Interviewer: The target is a bacterial CRP-like cAMP-activated global transcriptional regulator, and the site spans helices, strands and loops.

The target sequence: MSLVKLRKGQSLFKEGDDGDHLYVIASGKVKLGTKSPDGRENLLMILGPGDMFGELSLFDSGPRTATATAVTDSKLLSLGQNKVIPWVREHPEVSLQLLSRLASRLRRTNEVVGDLVFSDVPGRVAKALIDLGVKFGEQKPEGLHVSHDLTQEELAQLVGASRETVNKALADFAQRGWIRLGASSGSSATPIALRACFPDSPQI

The starting nanobody: QVQLQESGGGLVQAGGSLRLSCVASGRISNPLFMVWFRQAPGKERKFVAAIVLSLSAAAESVKGRFTISRDNAKNTVHLQMNSLKPEDTAVYYCHSSLDFLYISYWGKGTQVTVSS

Modelled complex:
Amino acid sequence: MSLVKLRKGQSLFKEGDDGDHLYVIASGKVKLGTKSPDGRENLLMILGPGDMFGELSLFDSGPRTATATAVTDSKLLSLGQNKVIPWVREHPEVSLQLLSRLASRLRRTNEVVGDLVFSDVPGRVAKALIDLGVKFGEQKPEGLHVSHDLTQEELAQLVGASRETVNKALADFAQRGWIRLGASSGSSATPIALRACFPDSPQI
Amino acid sequence: QVQLQESGGGLVQAGGSLRLSCVASGRISNPLFMVWFRQAPGKERKFVAAIVLSLSAAAESVKGRFTISRDNAKNTVHLQMNSLKPEDTAVYYCHSSLDFLYISYWGKGTQVTVSS
């Protein structure tokens, strides 16, 4: 197992590359994204310390389905498939953990598909803020403080809408008192009461 | 749900040793990976050491002094801390992320205090 250092903006691997390593984040944040045929970028997720990724390519023998890019300076632990595959064979309980991850990912994908069909941009923004708050939030006296380290463009890519449309939704949430906006590189530090916009989720 | 519980912290003089334990319970035993972090007052959580499968790594600041190991029979990960220094004083947390939403499972932590 080896240490990999990434500078902000550096690509770890690109969509289409062969994948034979998994990674665990020791420090920093990493984004997973794809590129549409017309060149627009979308973010699938943002990962932080203690997250694992890249493991699925080890089992389906397919190419990387996303580009992994450092959002901040990052340090990763790297483990090759020559260590992973024998371990899984010797420890069947690891297979249950991998299946649980796949089931959770499939459930989330079904939700995202449903959101694209039935939810509007404000609803998707609200859901993204809750997800970021669950993952990177700190409880403070004024509410749940979310320091996501994303640019405005990256947040828009995560939501799947234009930066302008996302900013309008954020401004509306702030005017309603549901969030408070920090600096433009920023944070939201208010508990979110967006019941009409949110599906019930046991993960919060 | 997976629950993580840290133990083994305490007060120790510089140069001493402590052994921290992290026990995972709930639906999944022998988590694929476990990571130790520490947080000094007023500072961000910092990476200390990780074990992925049977392979381990440690932060440069603790390399050679701290050793992480796994006891699969007891569903426990240990952090052996030797040659402790006052700057090692922090709350120590074990962590693992096991689902797609990356919901973090953090324990309450265990306090380690190293007096000079």

How are variants compared?

Designer: Structures and binding outcomes alike are computed, not measured. Numbering runs sequentially along each chain.

Interviewer: Would Asn30Ile/Leu53Phe be a stronger or weaker candidate than the start?

Designer: Stronger, by prediction, so it becomes the current lead. In CDR2, Phe53 lays a larger hydrophobic face against target Val84 and Trp87, though it leaves Leu79. In CDR1, Ile30 gives up target Glu93 and a backbone hydrogen bond to Gln97. Neither substitution can be credited alone.

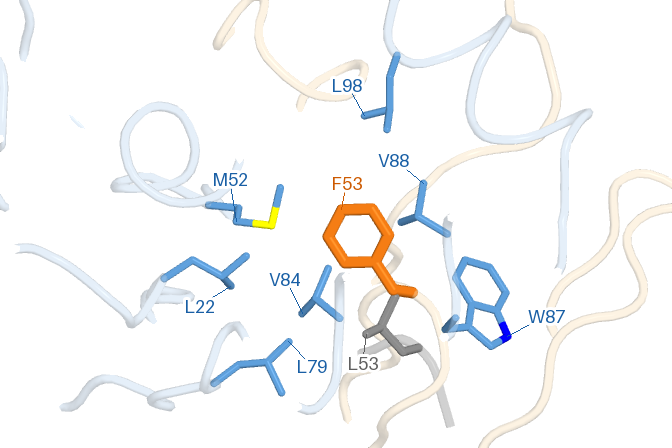
Leu53Phe, old side chain gray and new orange, near target Val84 and Trp87 in blue. In every panel, a dashed line is a polar contact in that particular model; the discussion ignores those that don't recur across predictions.

Interviewer: How does Phe53Ile/Leu101Met look for binding?

Designer: Very poor; predicted binding deteriorates sharply, with no reliable placement. Isoleucine may not replace the ring against target Val84 and Trp87, but Leu101's packing against target Ser104 and Arg108 is also at stake.

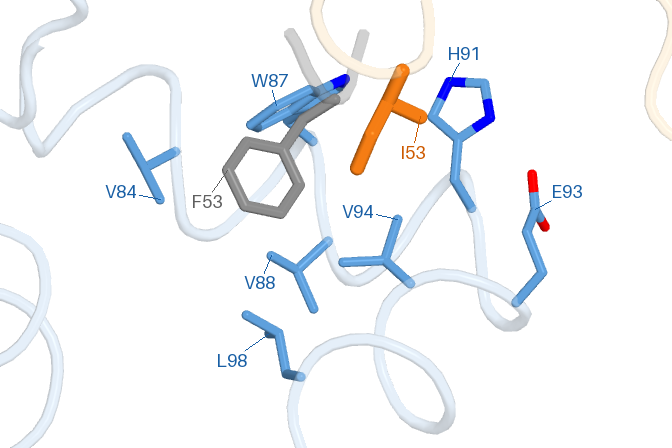
Phe53Ile beside target Val84, Trp87 and Val88.

Interviewer: Does Ile30His/Val52Ile weaken or strengthen binding?

Designer: It weakens it greatly in the model. Yet His30 regains the backbone bond to target Gln97, and Ile52 adds target Val24 to Met1 and Leu79. The contacts don't explain the drop.

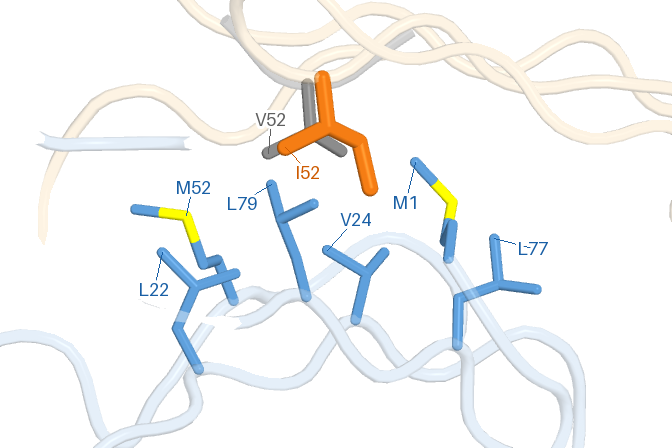
Val52Ile among target Met1, Val24 and Leu79.

Interviewer: Would Phe53Tyr/Phe100Tyr be a stronger or weaker candidate?

Designer: Far weaker, by prediction, and its docking is uncertain. Phe53 rests on target Val84 and Trp87, and CDR3's Phe100 on target Glu55, Leu98 and Arg101. Either added hydroxyl could be costly to bury.

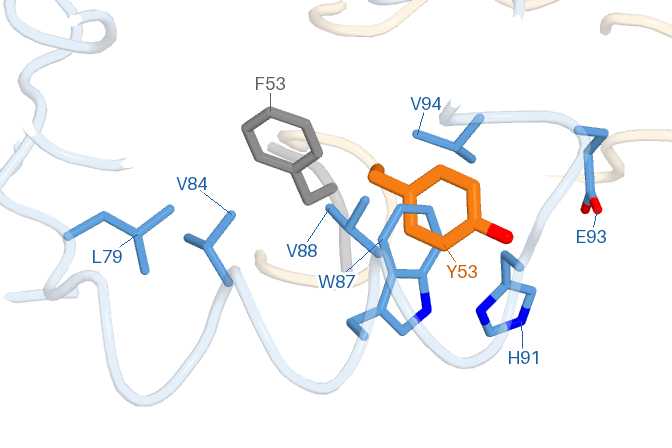
Phe53Tyr, laid onto the lead's pose, near target Val84 and Trp87.

Interviewer: How does Phe33Thr/Tyr102Glu look?

Designer: Poor; modelled binding deteriorates. Thr33 trades target Met52 for Val24. Glu102 forms a salt bridge with target Arg108 but surrenders Met45, Leu47 and a backbone bond to Lys135. In this lead, the charge pair may not repay those losses.

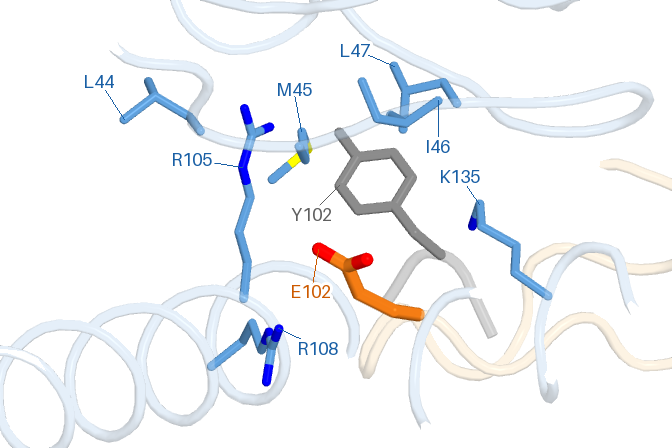
Tyr102Glu with target Met45, Leu47, Arg108 and Lys135.

Interviewer: Does Leu32Gln/Leu98Glu weaken or strengthen binding?

Designer: It greatly weakens predicted binding, leaving no dependable complex. CDR1's Leu32 nestles against target Val94, Gln97 and Leu98, while the binder's Leu98 only grazes target Arg101. Making both polar may sacrifice hydrophobic packing.

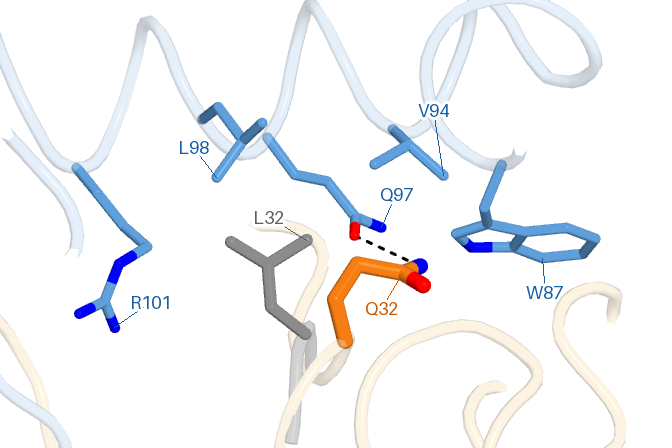
Leu32Gln near target Val94, Gln97 and Leu98.

Interviewer: Would Ile30Phe/Leu32Arg be stronger or weaker?

Designer: Much weaker, the prediction suggests, without a credible docking. Ile30 only brushes target Gln97 and Arg101. A ring there may be too bulky, or arginine's charge may suit target Val94 and Leu98 badly.

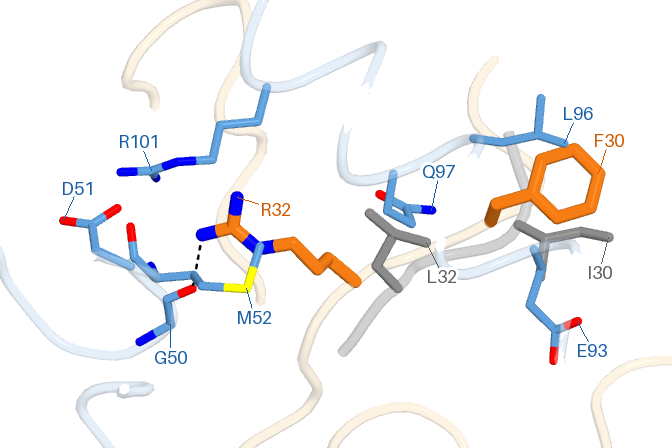
Ile30Phe/Leu32Arg around target Met52, Glu93, Gln97 and Arg101.

Interviewer: How does Val35Ile/Leu55Ile look for binding?

Designer: Poor; computed binding declines. Position 35 still meets target Gly50, and 55 still meets target Met1, Leu79 and Lys83. Binder Phe37 and Ala57 lose contacts while CDR1 gains some, so the cause is unclear.

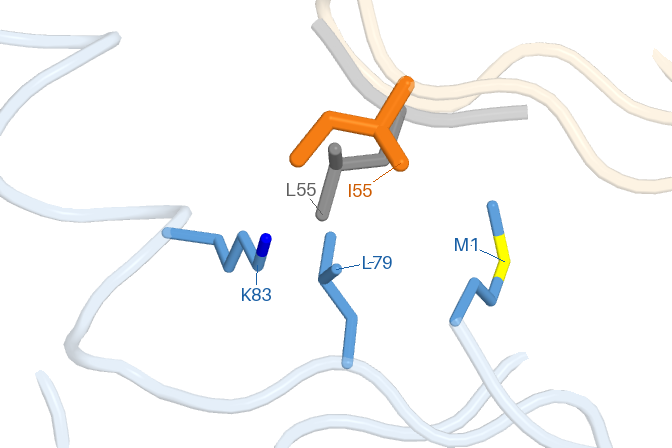
Leu55Ile beside target Met1, Leu79 and Lys83.

Interviewer: Does Val52Leu/Ser97Ile weaken or strengthen binding?

Designer: It weakens it severely, by prediction, and no trustworthy placement emerges. Val52 sits against target Met1 and Leu79, and CDR3's Ser97 hydrogen-bonds to target Asp51. Isoleucine lacks the hydroxyl for that bond, a plausible but unisolated cause.

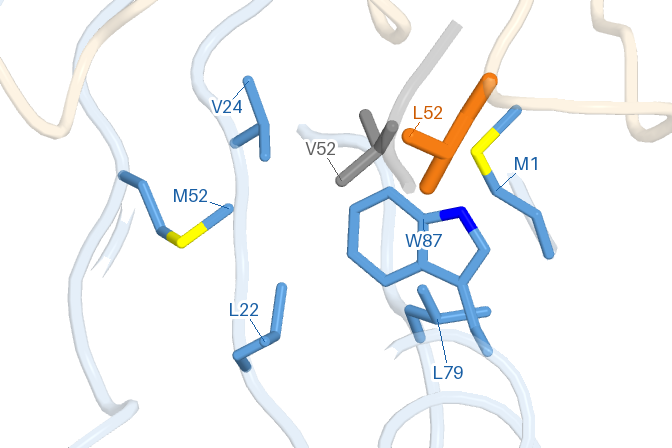
Val52Leu among target Met1, Val24 and Leu79.

Interviewer: Would Phe100Glu/Ser104Gly be a stronger or weaker candidate?

Designer: Weaker, as modelled. Glu100 abandons the ring's packing against target Glu55, Leu98 and Arg101, merely skimming target Ser104. Binder Gly104 loses serine's hydrogen bond to target Lys135. Both losses probably loosen CDR3.

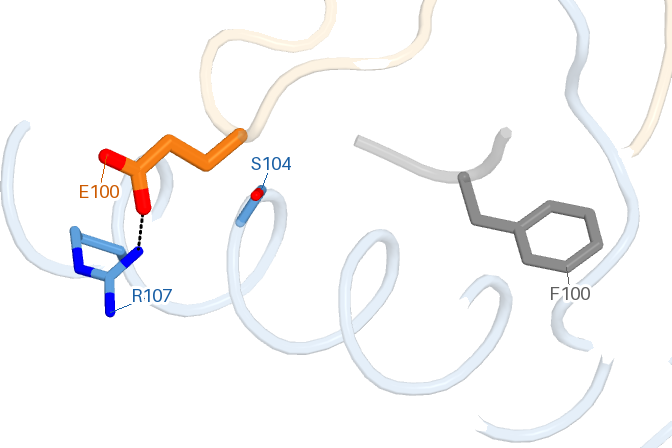
Phe100Glu near target Ser104 and Arg107, with the old binder laid onto the new pose.

Interviewer: How does Ser56Val/Ser104Arg look?

Designer: Very poor; predicted binding falls steeply. Position 56 still hardly reaches target Met1. Arg104 bonds to the backbone of target Lys135 and Gly137, but the nanobody shifts, and its Phe100 and Tyr102 lose contacts. The long arginine may displace CDR3.

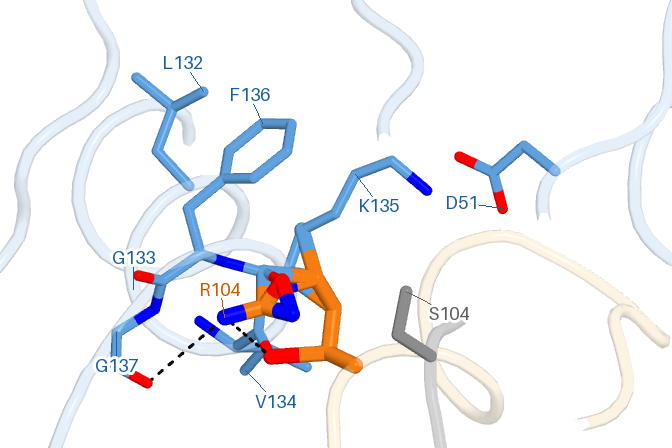
Ser104Arg beside target Lys135 and Gly137.

Interviewer: Does Phe53Asp/Ser54Lys weaken or strengthen binding?

Designer: It weakens it drastically in the model, leaving the docking unresolved. Both original residues lean on target Trp87, and Phe53 on target Val84 too. That hydrophobic surface probably cannot compensate charges for losing water.

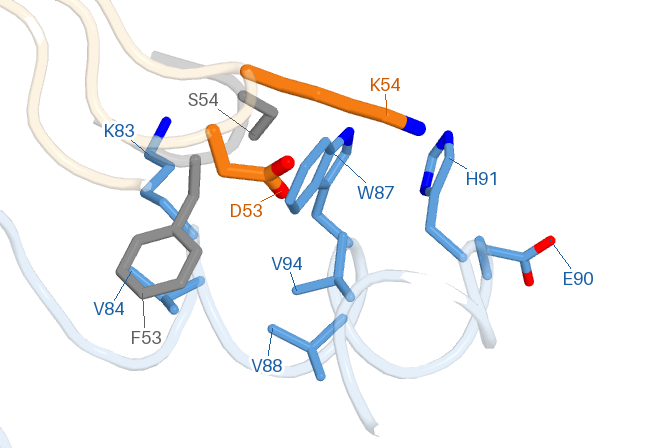
Phe53Asp/Ser54Lys, laid onto the lead's pose, near target Val84 and Trp87.

Interviewer: Would Leu32Gln/Ser54Tyr be stronger or weaker?

Designer: Weaker, by prediction. Gln32 hydrogen-bonds to target Gln97 and trades Leu98 for Trp87. Tyr54 keeps target Trp87 and bonds to Lys83's backbone. However, binder Tyr102 leaves target Met45 and Leu47, which may outweigh the new bonds.

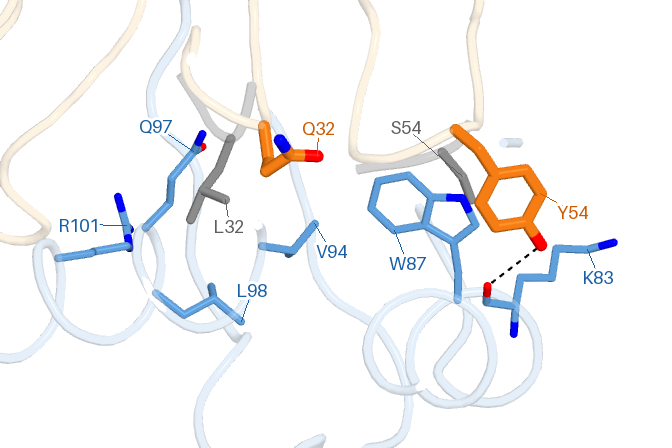
Leu32Gln/Ser54Tyr with target Lys83, Trp87 and Gln97.

Interviewer: How does Leu55Glu/Ser56Thr look for binding?

Designer: Promising: predicted binding improves, making this the current lead. Binder Glu55 keeps leucine's contacts with target Met1, Leu79 and Lys83, and its charge may complement the lysine, though no salt bridge appears. Thr56, like serine, only grazes target Met1. Nearby, Val52 gains target Val24 and Phe53 gains target Leu79, suggesting that the pair seats CDR2 better.

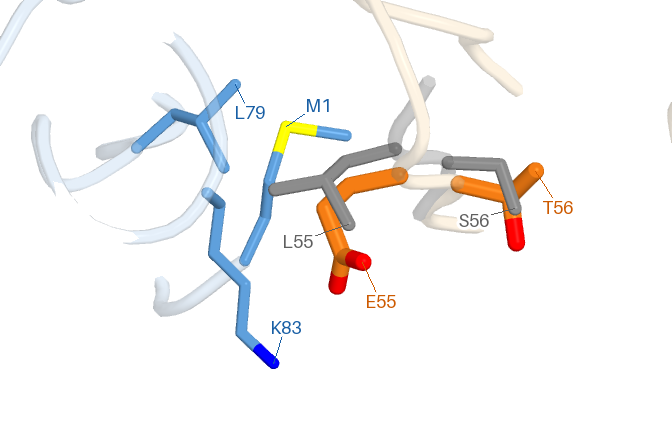
Leu55Glu/Ser56Thr beside target Met1, Leu79 and Lys83.

Interviewer: On this lead, does Phe33Thr/Tyr102Glu weaken or strengthen binding?

Designer: It strengthens predicted binding and is carried forward. Thr33 keeps target Met52 while releasing Arg101. Glu102 exchanges contacts with target Leu44, Met45 and Lys135 for the Arg108 salt bridge. The same pair fares poorly without Leu55Glu/Ser56Thr, so its value depends on context, perhaps on how CDR2 sits.

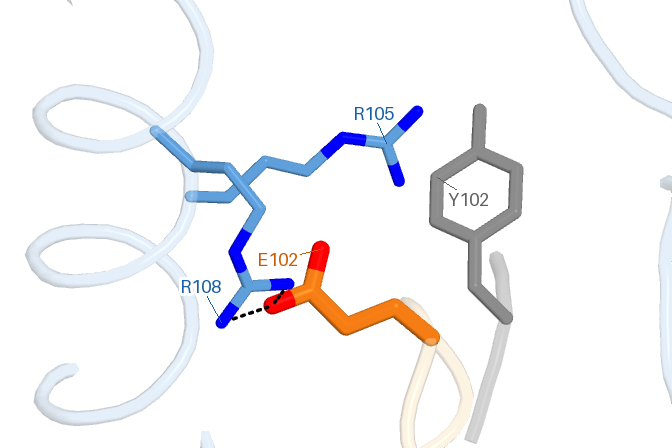
Tyr102Glu near target Arg105 and Arg108, with the old binder laid onto the new pose.

Interviewer: Would Val52Leu/Ser54Gly be a stronger or weaker candidate?

Designer: Neither; it is predicted to be about equivalent, so the current lead stays. Leu52 keeps target Met1 and Val24 and swaps Leu79 for Leu77, while Gly54 nearly lets go of target Trp87. This tolerance points toward Ser97Ile as the problem in Val52Leu/Ser97Ile, although the backgrounds differ.

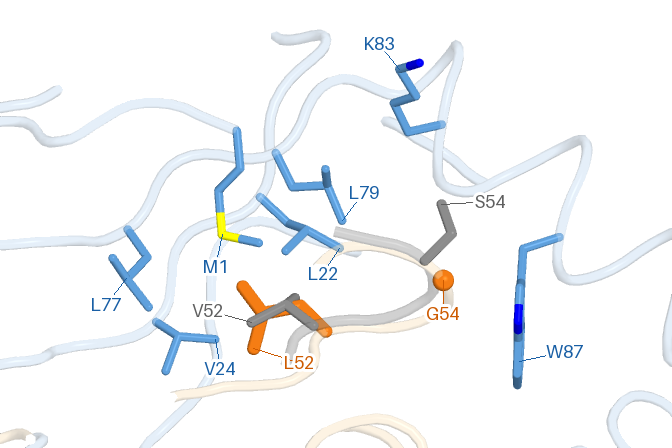
Val52Leu/Ser54Gly among target Met1, Val24, Leu77 and Trp87.

Interviewer: Which design is best overall?

Designer: Asn30Ile/Phe33Thr/Leu53Phe/Leu55Glu/Ser56Thr/Tyr102Glu, which is predicted to bind far better than the start, with a confidently modelled interface.

Its sequence: QVQLQESGGGLVQAGGSLRLSCVASGRISIPLTMVWFRQAPGKERKFVAAIVFSETAAAESVKGRFTISRDNAKNTVHLQMNSLKPEDTAVYYCHSSLDFLEISYWGKGTQVTVSS

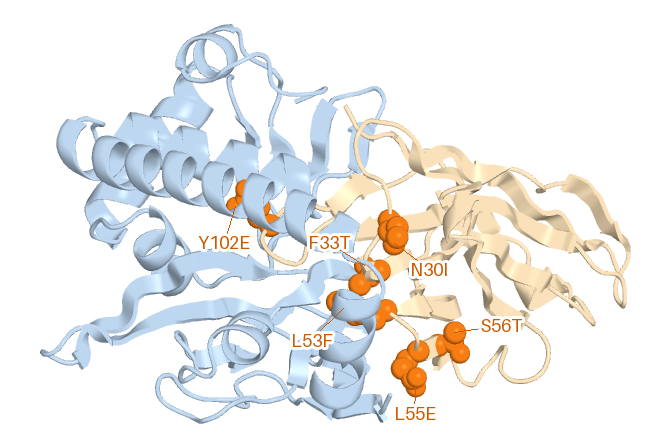
The final complex, target pale blue and binder pale orange, with substituted side chains as orange spheres.

Interviewer: What does this target want from a binder?

Designer: The predictions favor a hydrophobic CDR2 core: phenylalanine at 53 against target Leu22, Leu79, Val84, Trp87 and Val88, and valine or leucine at 52 against target Met1 and Val24. In CDR1, they favor aliphatic Ile30 and Leu32 near target Val94 and Trp87. Framework Phe37 and Phe47 add aromatic packing, and CDR3 keeps Phe100 against target Glu55.

Glutamate appears to suit position 55, near target Lys83, alongside Thr56. With that pair present, Glu102 facing target Arg108 is favored together with Thr33.

The predictions disfavor variants that replace Phe53 or Phe100, make position 32 polar, or remove the binder's serines at 97 and 104. Each warning rests on paired substitutions, and extra contacts alone do not promise better predicted binding.